# Talking to ArsD: a minibinder, one change at a time

Our target was ArsD, a bacterial repressor that controls an arsenic resistance operon; the stretch modelled here may be only one domain of it.

Target sequence: MKKIEIFDPALCCSTGVCGATPDDELVRMAGIVESLKKKGYPVTRYNLGQEPAKFAENTLVKNLLEAEGSSALPIVIIDEVIAFSKSYPQEKDLLALL

The site was a patchwork. One part was greasy and small: A10, L11 and V17 in a loop, then P52, A53 and A56 along a helix. Another was polar or charged: K62, E66 and S70. Between them lay L48 and G49, a loop with exposed backbone.

Against it we placed an 87-residue minibinder. Its first loop and helix 1 met the target around G49 and P52, while helix 3 ran along K62, L65, S70 and down to V17.

Starting binder: DNDDEFSFDEFFEEFRREMEELAENSENREEFFRRAERSMEKIKRQLRRALERNNFSESDRKLLIRLFAEQMLEIIFAFAEEVERRR

The two are predicted to dock like this:
Amino acid sequence: MKKIEIFDPALCCSTGVCGATPDDELVRMAGIVESLKKKGYPVTRYNLGQEPAKFAENTLVKNLLEAEGSSALPIVIIDEVIAFSKSYPQEKDLLALL
Amino acid sequence: DNDDEFSFDEFFEEFRREMEELAENSENREEFFRRAERSMEKIKRQLRRALERNNFSESDRKLLIRLFAEQMLEIIFAFAEEVERRR
Repeated sequence: MKKIEIFDPALCCSTGVCGATPDDELVRMAGIVESLKKKGYPVTRYNLGQEPAKFAENTLVKNLLEAEGSSALPIVIIDEVIAFSKSYPQEKDLLALL
Repeated sequence: DNDDEFSFDEFFEEFRREMEELAENSENREEFFRRAERSMEKIKRQLRRALERNNFSESDRKLLIRLFAEQMLEIIFAFAEEVERRR
């Protein structure tokens, strides 16, 4: 199974700061993540407010953030390739890469 | 579990509290922005020192401070809207 890593922007519920991502997109993406986990995909999510070190440790993420700032978030990595950035993907588009 | 346990949370909480106070005590958006900018620079210095104490490299510190500052701006704009409504 391909490995999926999701780098989320800072979110209201973790820091008291409302992130740039709308609430309906968060609900939609949580549903996609749940579905992928039920299919056996390893999915890991990192939050910028809670785990900022993870965003500097990943070379792909660090380089994109250095180029674009936090506007590059969210970032979705599939098997060490940046698959999506700036917005959460539609489920069909994510599945097409798996 | 998480290896560094470092997070932005206490810095965001402190900054949010300061912005709330400034929004209550500023007469208009322009005054609020001037004071918020000074507060943001103070918090950025505190964050830099904390990152140094937690052994982040210079390159990583620059990135993380930039990302944090971008989030502080979002907080500033949220409270600036509150100042405008109070008028």

Every structure and every verdict that follows was computed; nothing was measured in a laboratory. Each variant was compared with the working design, which at the outset was the starting binder itself.

## 1. L63K + E74K

Both mutations sat on the binder's helix 3. L63 lay against the target's K62, L65 and E66, a mostly greasy contact. E74 made only a slight contact with G19.

If L63K + E74K was introduced, the predicted verdict for binding was a large impairment, and the working design stayed as it was. The model could not settle on a trustworthy placement, so there were no new contacts to read. A plausible reason is that K63 gave up a greasy side chain and brought a positive charge close to K62, though E74K may have contributed.

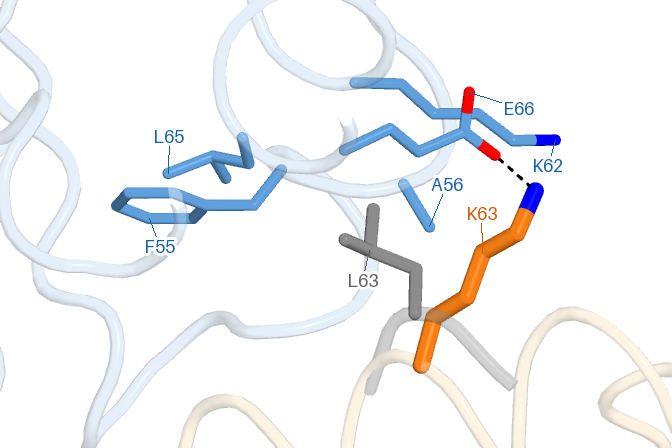
Close-up of L63K, with the old side chain in gray, the new one in orange and target residues, including K62, L65 and E66, in blue. Dashes in these pictures mark polar contacts in a single prediction; a bond that most other predictions lack is treated as absent in the text.

## 2. F8H + D9Y + E70G

Back on the starting binder, F8 in helix 1 rested on L48, G49 and P52, and its backbone hydrogen-bonded with that of G49. Its neighbour D9 hydrogen-bonded to Q50. E70, on helix 3, hydrogen-bonded to S70, both to its side chain and to its backbone.

Here F8H + D9Y + E70G was examined, and binding to the target was predicted to be greatly diminished by it. The working design was unchanged.

H8 kept G49 and P52 but lost L48, and the backbone bond to G49 passed to Y9. F12 and Q71 gained contacts at A10, but S59 lost its hydrogen bond to K62. G70 only grazed S70, probably because glycine has no side chain with which to replace glutamate's hydrogen bonds. The three mutations cannot be ranked separately.

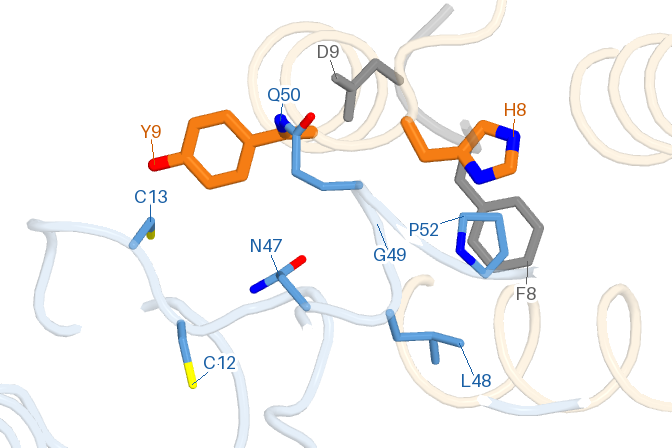
Close-up of F8H and D9Y beside the target's L48, G49, Q50 and P52.

## 3. F6I + F56Y + L67M

This variant touched two loops and a helix. F6 lay on P52, F56 lay on A53, and L67 in helix 3 nestled among L48, L65, G69 and S70.

Assuming the binder acquired F6I + F56Y + L67M, the complex was predicted to be less stable. The working design held.

M67 kept all four of its partners and Y56 kept A53. I6, however, made only faint contact with P52. Losing the broad aromatic face of phenylalanine there is the likeliest reason, although S7 also lost its packing on Q50. New contacts from D4, S7 and F12 did not make up the difference.

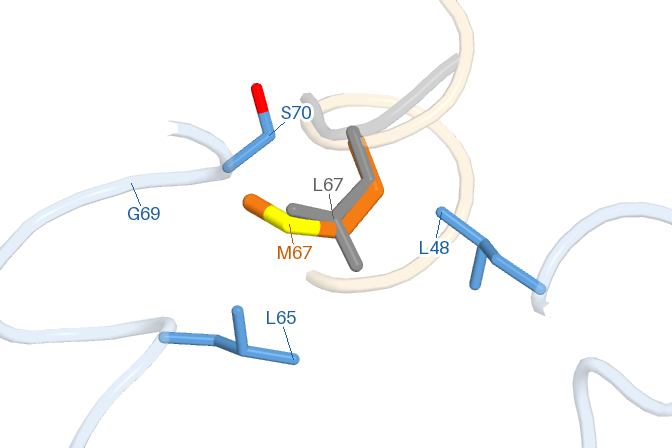
Close-up of L67M among the target's L48, L65, G69 and S70.

## 4. F8Y + L63R + R66Q

F8 was again the residue on L48, G49 and P52, and L63 the one against K62, L65 and E66. R66, also on helix 3, used its side chain to hydrogen-bond to the backbone of E66.

If F8Y + L63R + R66Q was introduced, the verdict for binding was predicted to be a large impairment, so nothing was carried forward. No dependable arrangement emerged, which leaves the contacts unknown. One reasonable suspicion is R63, which, like lysine, would trade a greasy contact for a positive charge near K62. The other two mutations remain possible culprits.

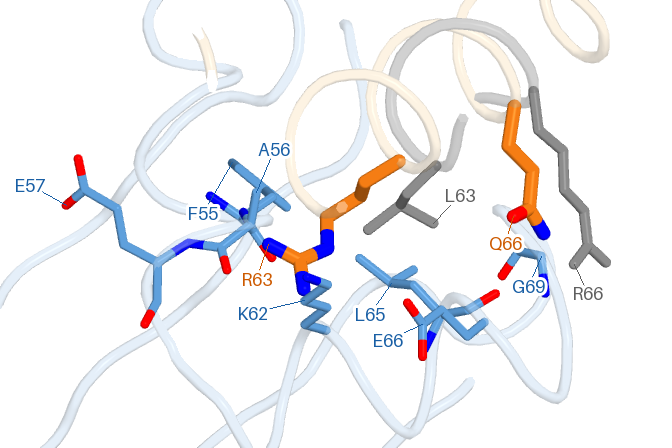
Close-up of R66Q and L63R laid onto the earlier design's pose, near the target's K62, L65 and E66.

## 5. D3H + F8M

D3, in the binder's first loop, had no steady contact with the target. F8 had the same role as before, on L48, G49 and P52.

Here D3H + F8M was examined, and binding to the target was predicted to be enhanced by it. Both mutations were carried into the working design.

M8 kept every contact of the phenylalanine, including the backbone bond with G49, as one flexible greasy side chain stood in for another. H3 brushed A53 and E57. Nearby, S7 gained a hydrogen bond to the backbone of G49 and F12 settled on A10. Removing a negative charge near E57 may have helped, but the pair was never separated.

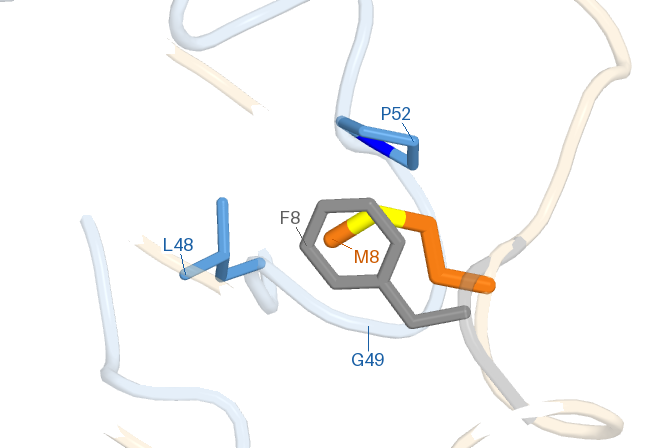
Close-up of F8M over the target's L48, G49 and P52.

## 6. S7I + F56Y

In the new working design, S7 hydrogen-bonded to the backbone of G49 and packed on Q50. F56 still lay on A53.

Assuming the binder acquired S7I + F56Y, the complex was predicted to be less stable, and the working design was kept.

I7 still leaned on Q50, and Y56 still covered A53. What disappeared was the hydrogen bond to G49, which isoleucine's purely greasy side chain cannot make. That is the probable cause, though F12 also lost G49 and F79 lost V17. A new hydrogen bond from D9 to Q50 was not enough to compensate.

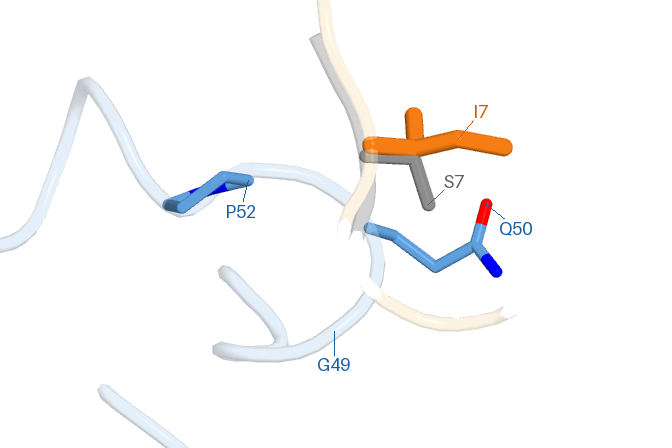
Close-up of S7I beside the target's G49, Q50 and P52.

## 7. D9E + F12L + L63V

D9 shared a backbone hydrogen bond with G49 and packed on Q50. F12, one turn further along helix 1, covered A10 and G49. L63 kept its place by K62, L65 and E66.

If D9E + F12L + L63V was introduced, the predicted verdict for binding was a large impairment. The working design did not move.

With no reliable placement, the contacts could not explain the drop. F12L removed an aromatic ring and L63V shortened a greasy side chain, so a loss of greasy surface is a fair guess, but no single mutation can be blamed.

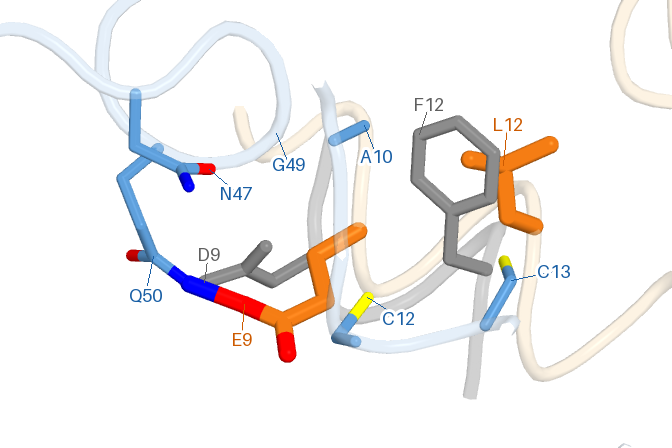
Close-up of D9E and F12L near the target's A10, G49 and Q50.

## 8. L67F + E74M

L67 was still surrounded by L48, L65, G69 and S70. E74, further down helix 3, now packed on L11.

Here L67F + E74M was examined, and binding to the target was predicted to be greatly diminished by it. The working design stayed.

The modelled complex was too uncertain to interpret. Phenylalanine is bulkier than leucine and may not have fitted among those four residues. E74M could also have played a part.

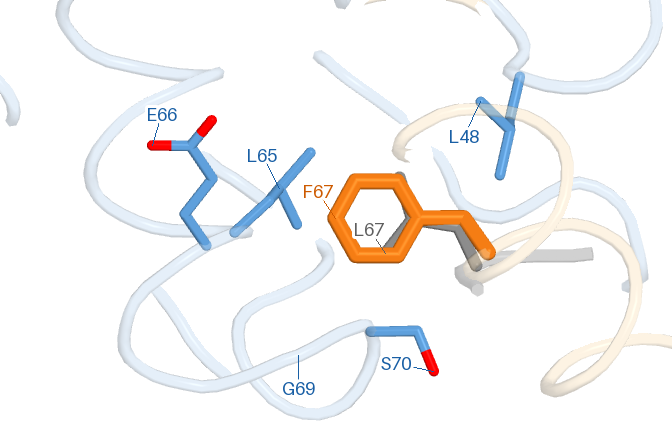
Close-up of L67F near the target's L48, L65, G69 and S70.

## 9. R16K + F56K

R16, on helix 1, only just reached T15. F56 lay on A53.

Assuming the binder acquired R16K + F56K, the complex was predicted to be far less stable, and the working design remained.

K16 shifted to a faint touch on L11, a small change. K56 retained only a trace of the contact with A53, and S7 lost Q50. A charged lysine is a poor replacement for an aromatic ring against a small greasy alanine, which makes F56K the likelier problem.

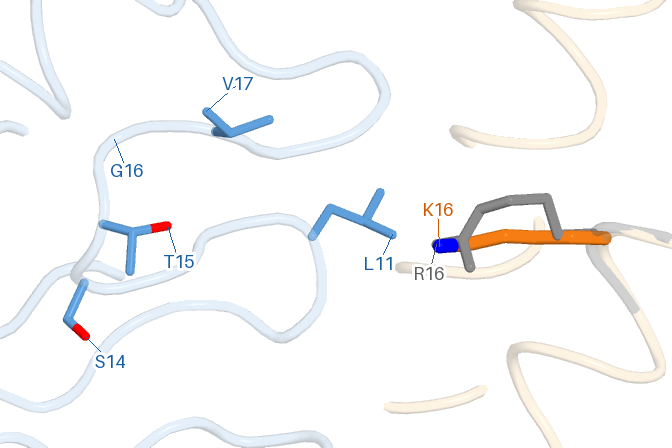
Close-up of R16K near the target's L11, T15 and V17.

## 10. R16I + R66K

R16 came up again, with its marginal touch on T15. R66 was hydrogen-bonded to the backbone of E66.

If R16I + R66K was introduced, the predicted verdict for binding was no real change, so the working design was retained.

I16 packed properly on T15, while F12 lost G49. K66 made the same hydrogen bond to the backbone of E66, presumably because lysine is also long and positively charged.

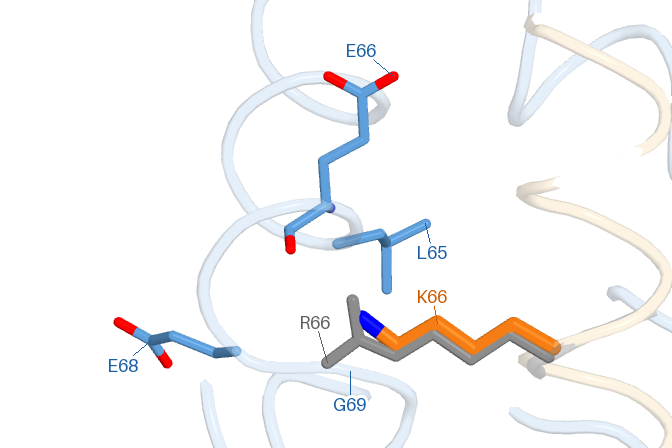
Close-up of R66K beside the target's L65, E66 and G69.

## 11. D9E + L63Y + F79Y

D9 held G49 through its backbone and packed on Q50. L63 sat against K62, L65 and E66. F79, near the end of helix 3, lay on V17.

Here D9E + L63Y + F79Y was examined, and binding to the target was predicted to be essentially unaffected by it. The working design went on as before.

E9 and Y79 kept their predecessors' contacts. Y63 reached further, adding F55 and A56 and a hydrogen bond to the backbone of F55, while L67 lost G69. Tyrosine can offer both a ring and a polar group, yet the extra contacts brought no predicted gain, and the model does not show why.

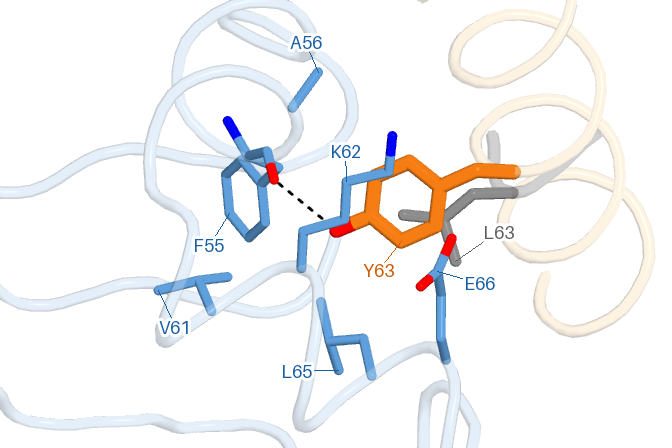
Close-up of L63Y near the target's F55, A56, K62, L65 and E66.

## 12. D4S + F12Y + R66Y

D4, in the first loop, placed its negative charge close to that of E57. F12 covered A10 and G49, and R66 hydrogen-bonded to the backbone of E66.

Assuming the binder acquired D4S + F12Y + R66Y, the complex was predicted to be less stable. None of it was carried forward.

S4 ended the clash of like charges but only brushed A53. Y12 kept A10 and lost G49. Y66 lost the bond to E66 and merely grazed G69. Replacing a long, charged side chain with an aromatic one probably cost that hydrogen bond, though the blame may be shared.

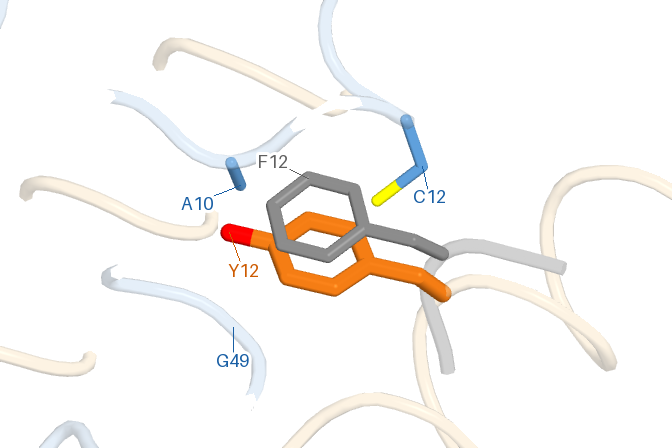
Close-up of F12Y near the target's A10 and G49.

## 13. L67Y + F79Y

L67 was among L48, L65, G69 and S70, and F79 was on V17, both as before.

If L67Y + F79Y was introduced, the predicted verdict for binding was a large impairment, and the working design was untouched.

There was no trustworthy pose to examine. F79Y had already appeared in a variant that held level, so suspicion falls on L67Y: tyrosine is larger and more polar than leucine. That is an inference, not an isolated result.

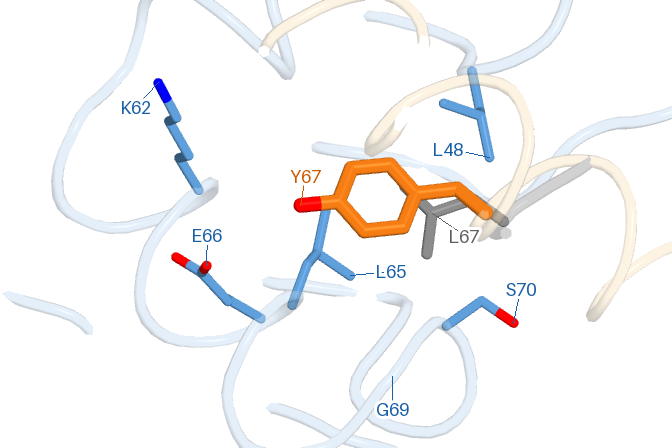
Close-up of L67Y near the target's L48, L65, G69 and S70.

## 14. F56E + L63Q

Two greasy contacts were altered together: F56 on A53, and L63 on K62, L65 and E66.

Here F56E + L63Q was examined, and binding to the target was predicted to be greatly diminished by it. The working design persisted.

The model again gave no clear placement. Both mutations put a polar or charged group where a greasy one had been, which plausibly weakened the contact, but their shares cannot be told apart.

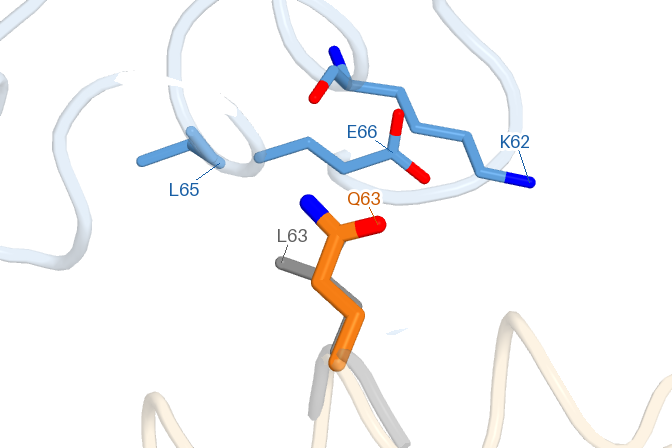
Close-up of L63Q laid onto the earlier design's pose, near the target's K62, L65 and E66.

## 15. F6V + R16V + M19L

F6 lay on P52, and R16 barely met T15. M19, also on helix 1, had no steady contact.

Assuming the binder acquired F6V + R16V + M19L, the complex was predicted to be less stable, so the working design stayed in place.

V16 found C13, and I75 gained C18. V6, however, hardly met P52, S7 lost Q50 and F12 lost G49. Valine is much smaller than phenylalanine and has no ring, so F6V is the likeliest weak point. L19 still touched nothing steadily.

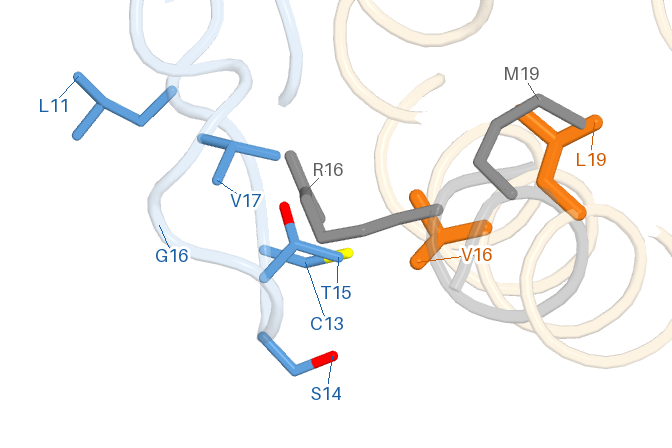
Close-up of R16V and M19L near the target's C13, T15 and V17.

## 16. L63W + F79Y

L63 and F79 returned as a pair, the first by K62, L65 and E66, the second on V17.

If L63W + F79Y was introduced, the predicted verdict for binding was impairment. The working design was kept.

W63 held its old partners and added F55 and A56. Elsewhere, S59 lost its hydrogen bond to K62, D60 lost its packing on A56, and Y79 barely reached V17. Tryptophan's bulk may have disturbed its neighbours, so more contact at one position did not mean a better interface.

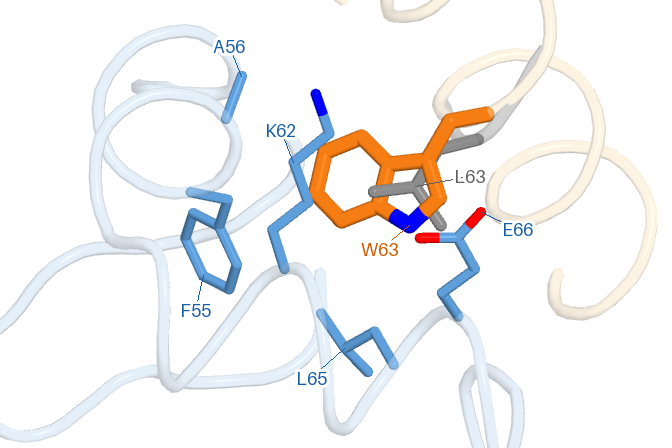
Close-up of L63W near the target's F55, A56, K62, L65 and E66.

## 17. D9S + R16V + Q71N

D9 shared its backbone bond with G49 and packed on Q50. R16 was still marginal at T15. Q71, on helix 3, packed on L11.

Here D9S + R16V + Q71N was examined, and binding to the target was predicted to be enhanced by it. All three mutations joined D3H and F8M in the working design.

S9 kept the backbone bond but gave up Q50. N71 stayed on L11, and F12 reached L11 as well. V16 packed on V17, a greasy side chain meeting another, which is a likely source of the gain, although the three were not tested apart.

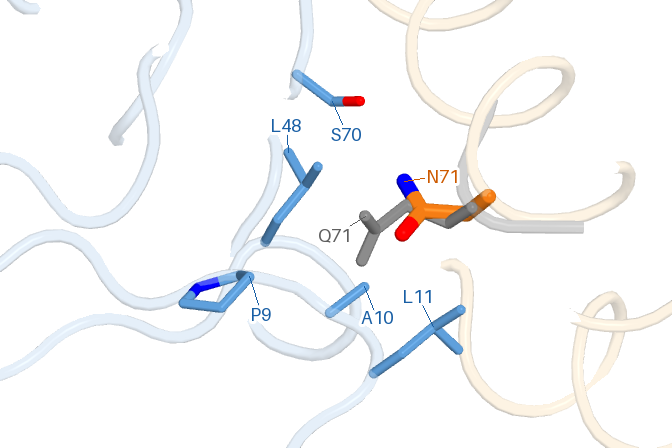
Close-up of Q71N near the target's A10, L11 and S70.

## The design we ended with

The overall best was therefore the starting binder with D3H + F8M + D9S + R16V + Q71N. It was predicted to bind far better than the start, with a confidently modelled interface.

Final binder: DNHDEFSMSEFFEEFVREMEELAENSENREEFFRRAERSMEKIKRQLRRALERNNFSESDRKLLIRLFAENMLEIIFAFAEEVERRR

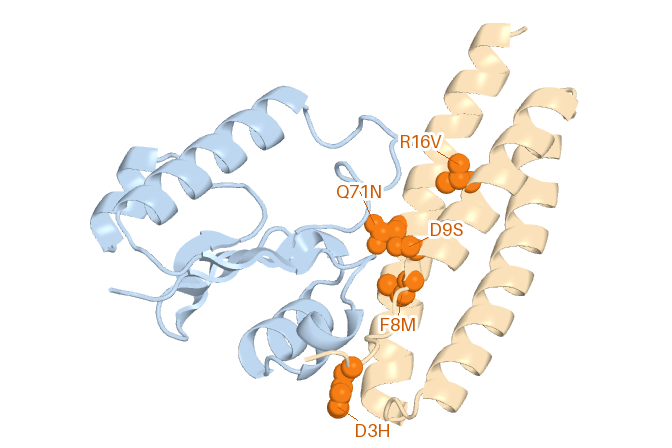
The whole final complex, with the target in pale blue, the binder in pale orange and the side chains that differ from the start as orange spheres.

## What this target wants from a binder

The predictions favor a greasy core with a few well-placed polar contacts. At position 6 they favor phenylalanine on P52: isoleucine and valine both lost most of that contact, in variants that fell. Position 8 accepted methionine over L48, G49 and P52. At 12, phenylalanine remained the best choice seen over A10, though leucine and tyrosine were tested only in company. At 56, an aromatic ring suits A53. Tyrosine kept the contact, while lysine and glutamate appeared in variants that dropped sharply.

Helix 3 calls for more care. Position 63 favors leucine; lysine, arginine, glutamine and valine all came in groups that fell far, tyrosine held level and tryptophan did not help. Position 67 also favors leucine. Methionine preserved its contacts, but phenylalanine and tyrosine coincided with large losses.

The polar positions need particular side chains. Serine at 7 can hydrogen-bond to the backbone of G49. A long, positive arginine or lysine at 66 can do the same at E66, and glutamate at 70 serves S70. S59 and D60 both engage K62, and neither was ever changed. At 9, the backbone bond to G49 survived aspartate, glutamate and serine alike, so the side chain seems less critical.

Near V17, small greasy residues at 16 look promising, but not proven: valine appeared in both a weaker and a stronger variant. What to avoid is clearer: positive charge beside K62, charge over A53, and bulk around L67. Most of these mutations travelled together, so these are leanings to test singly, not rules.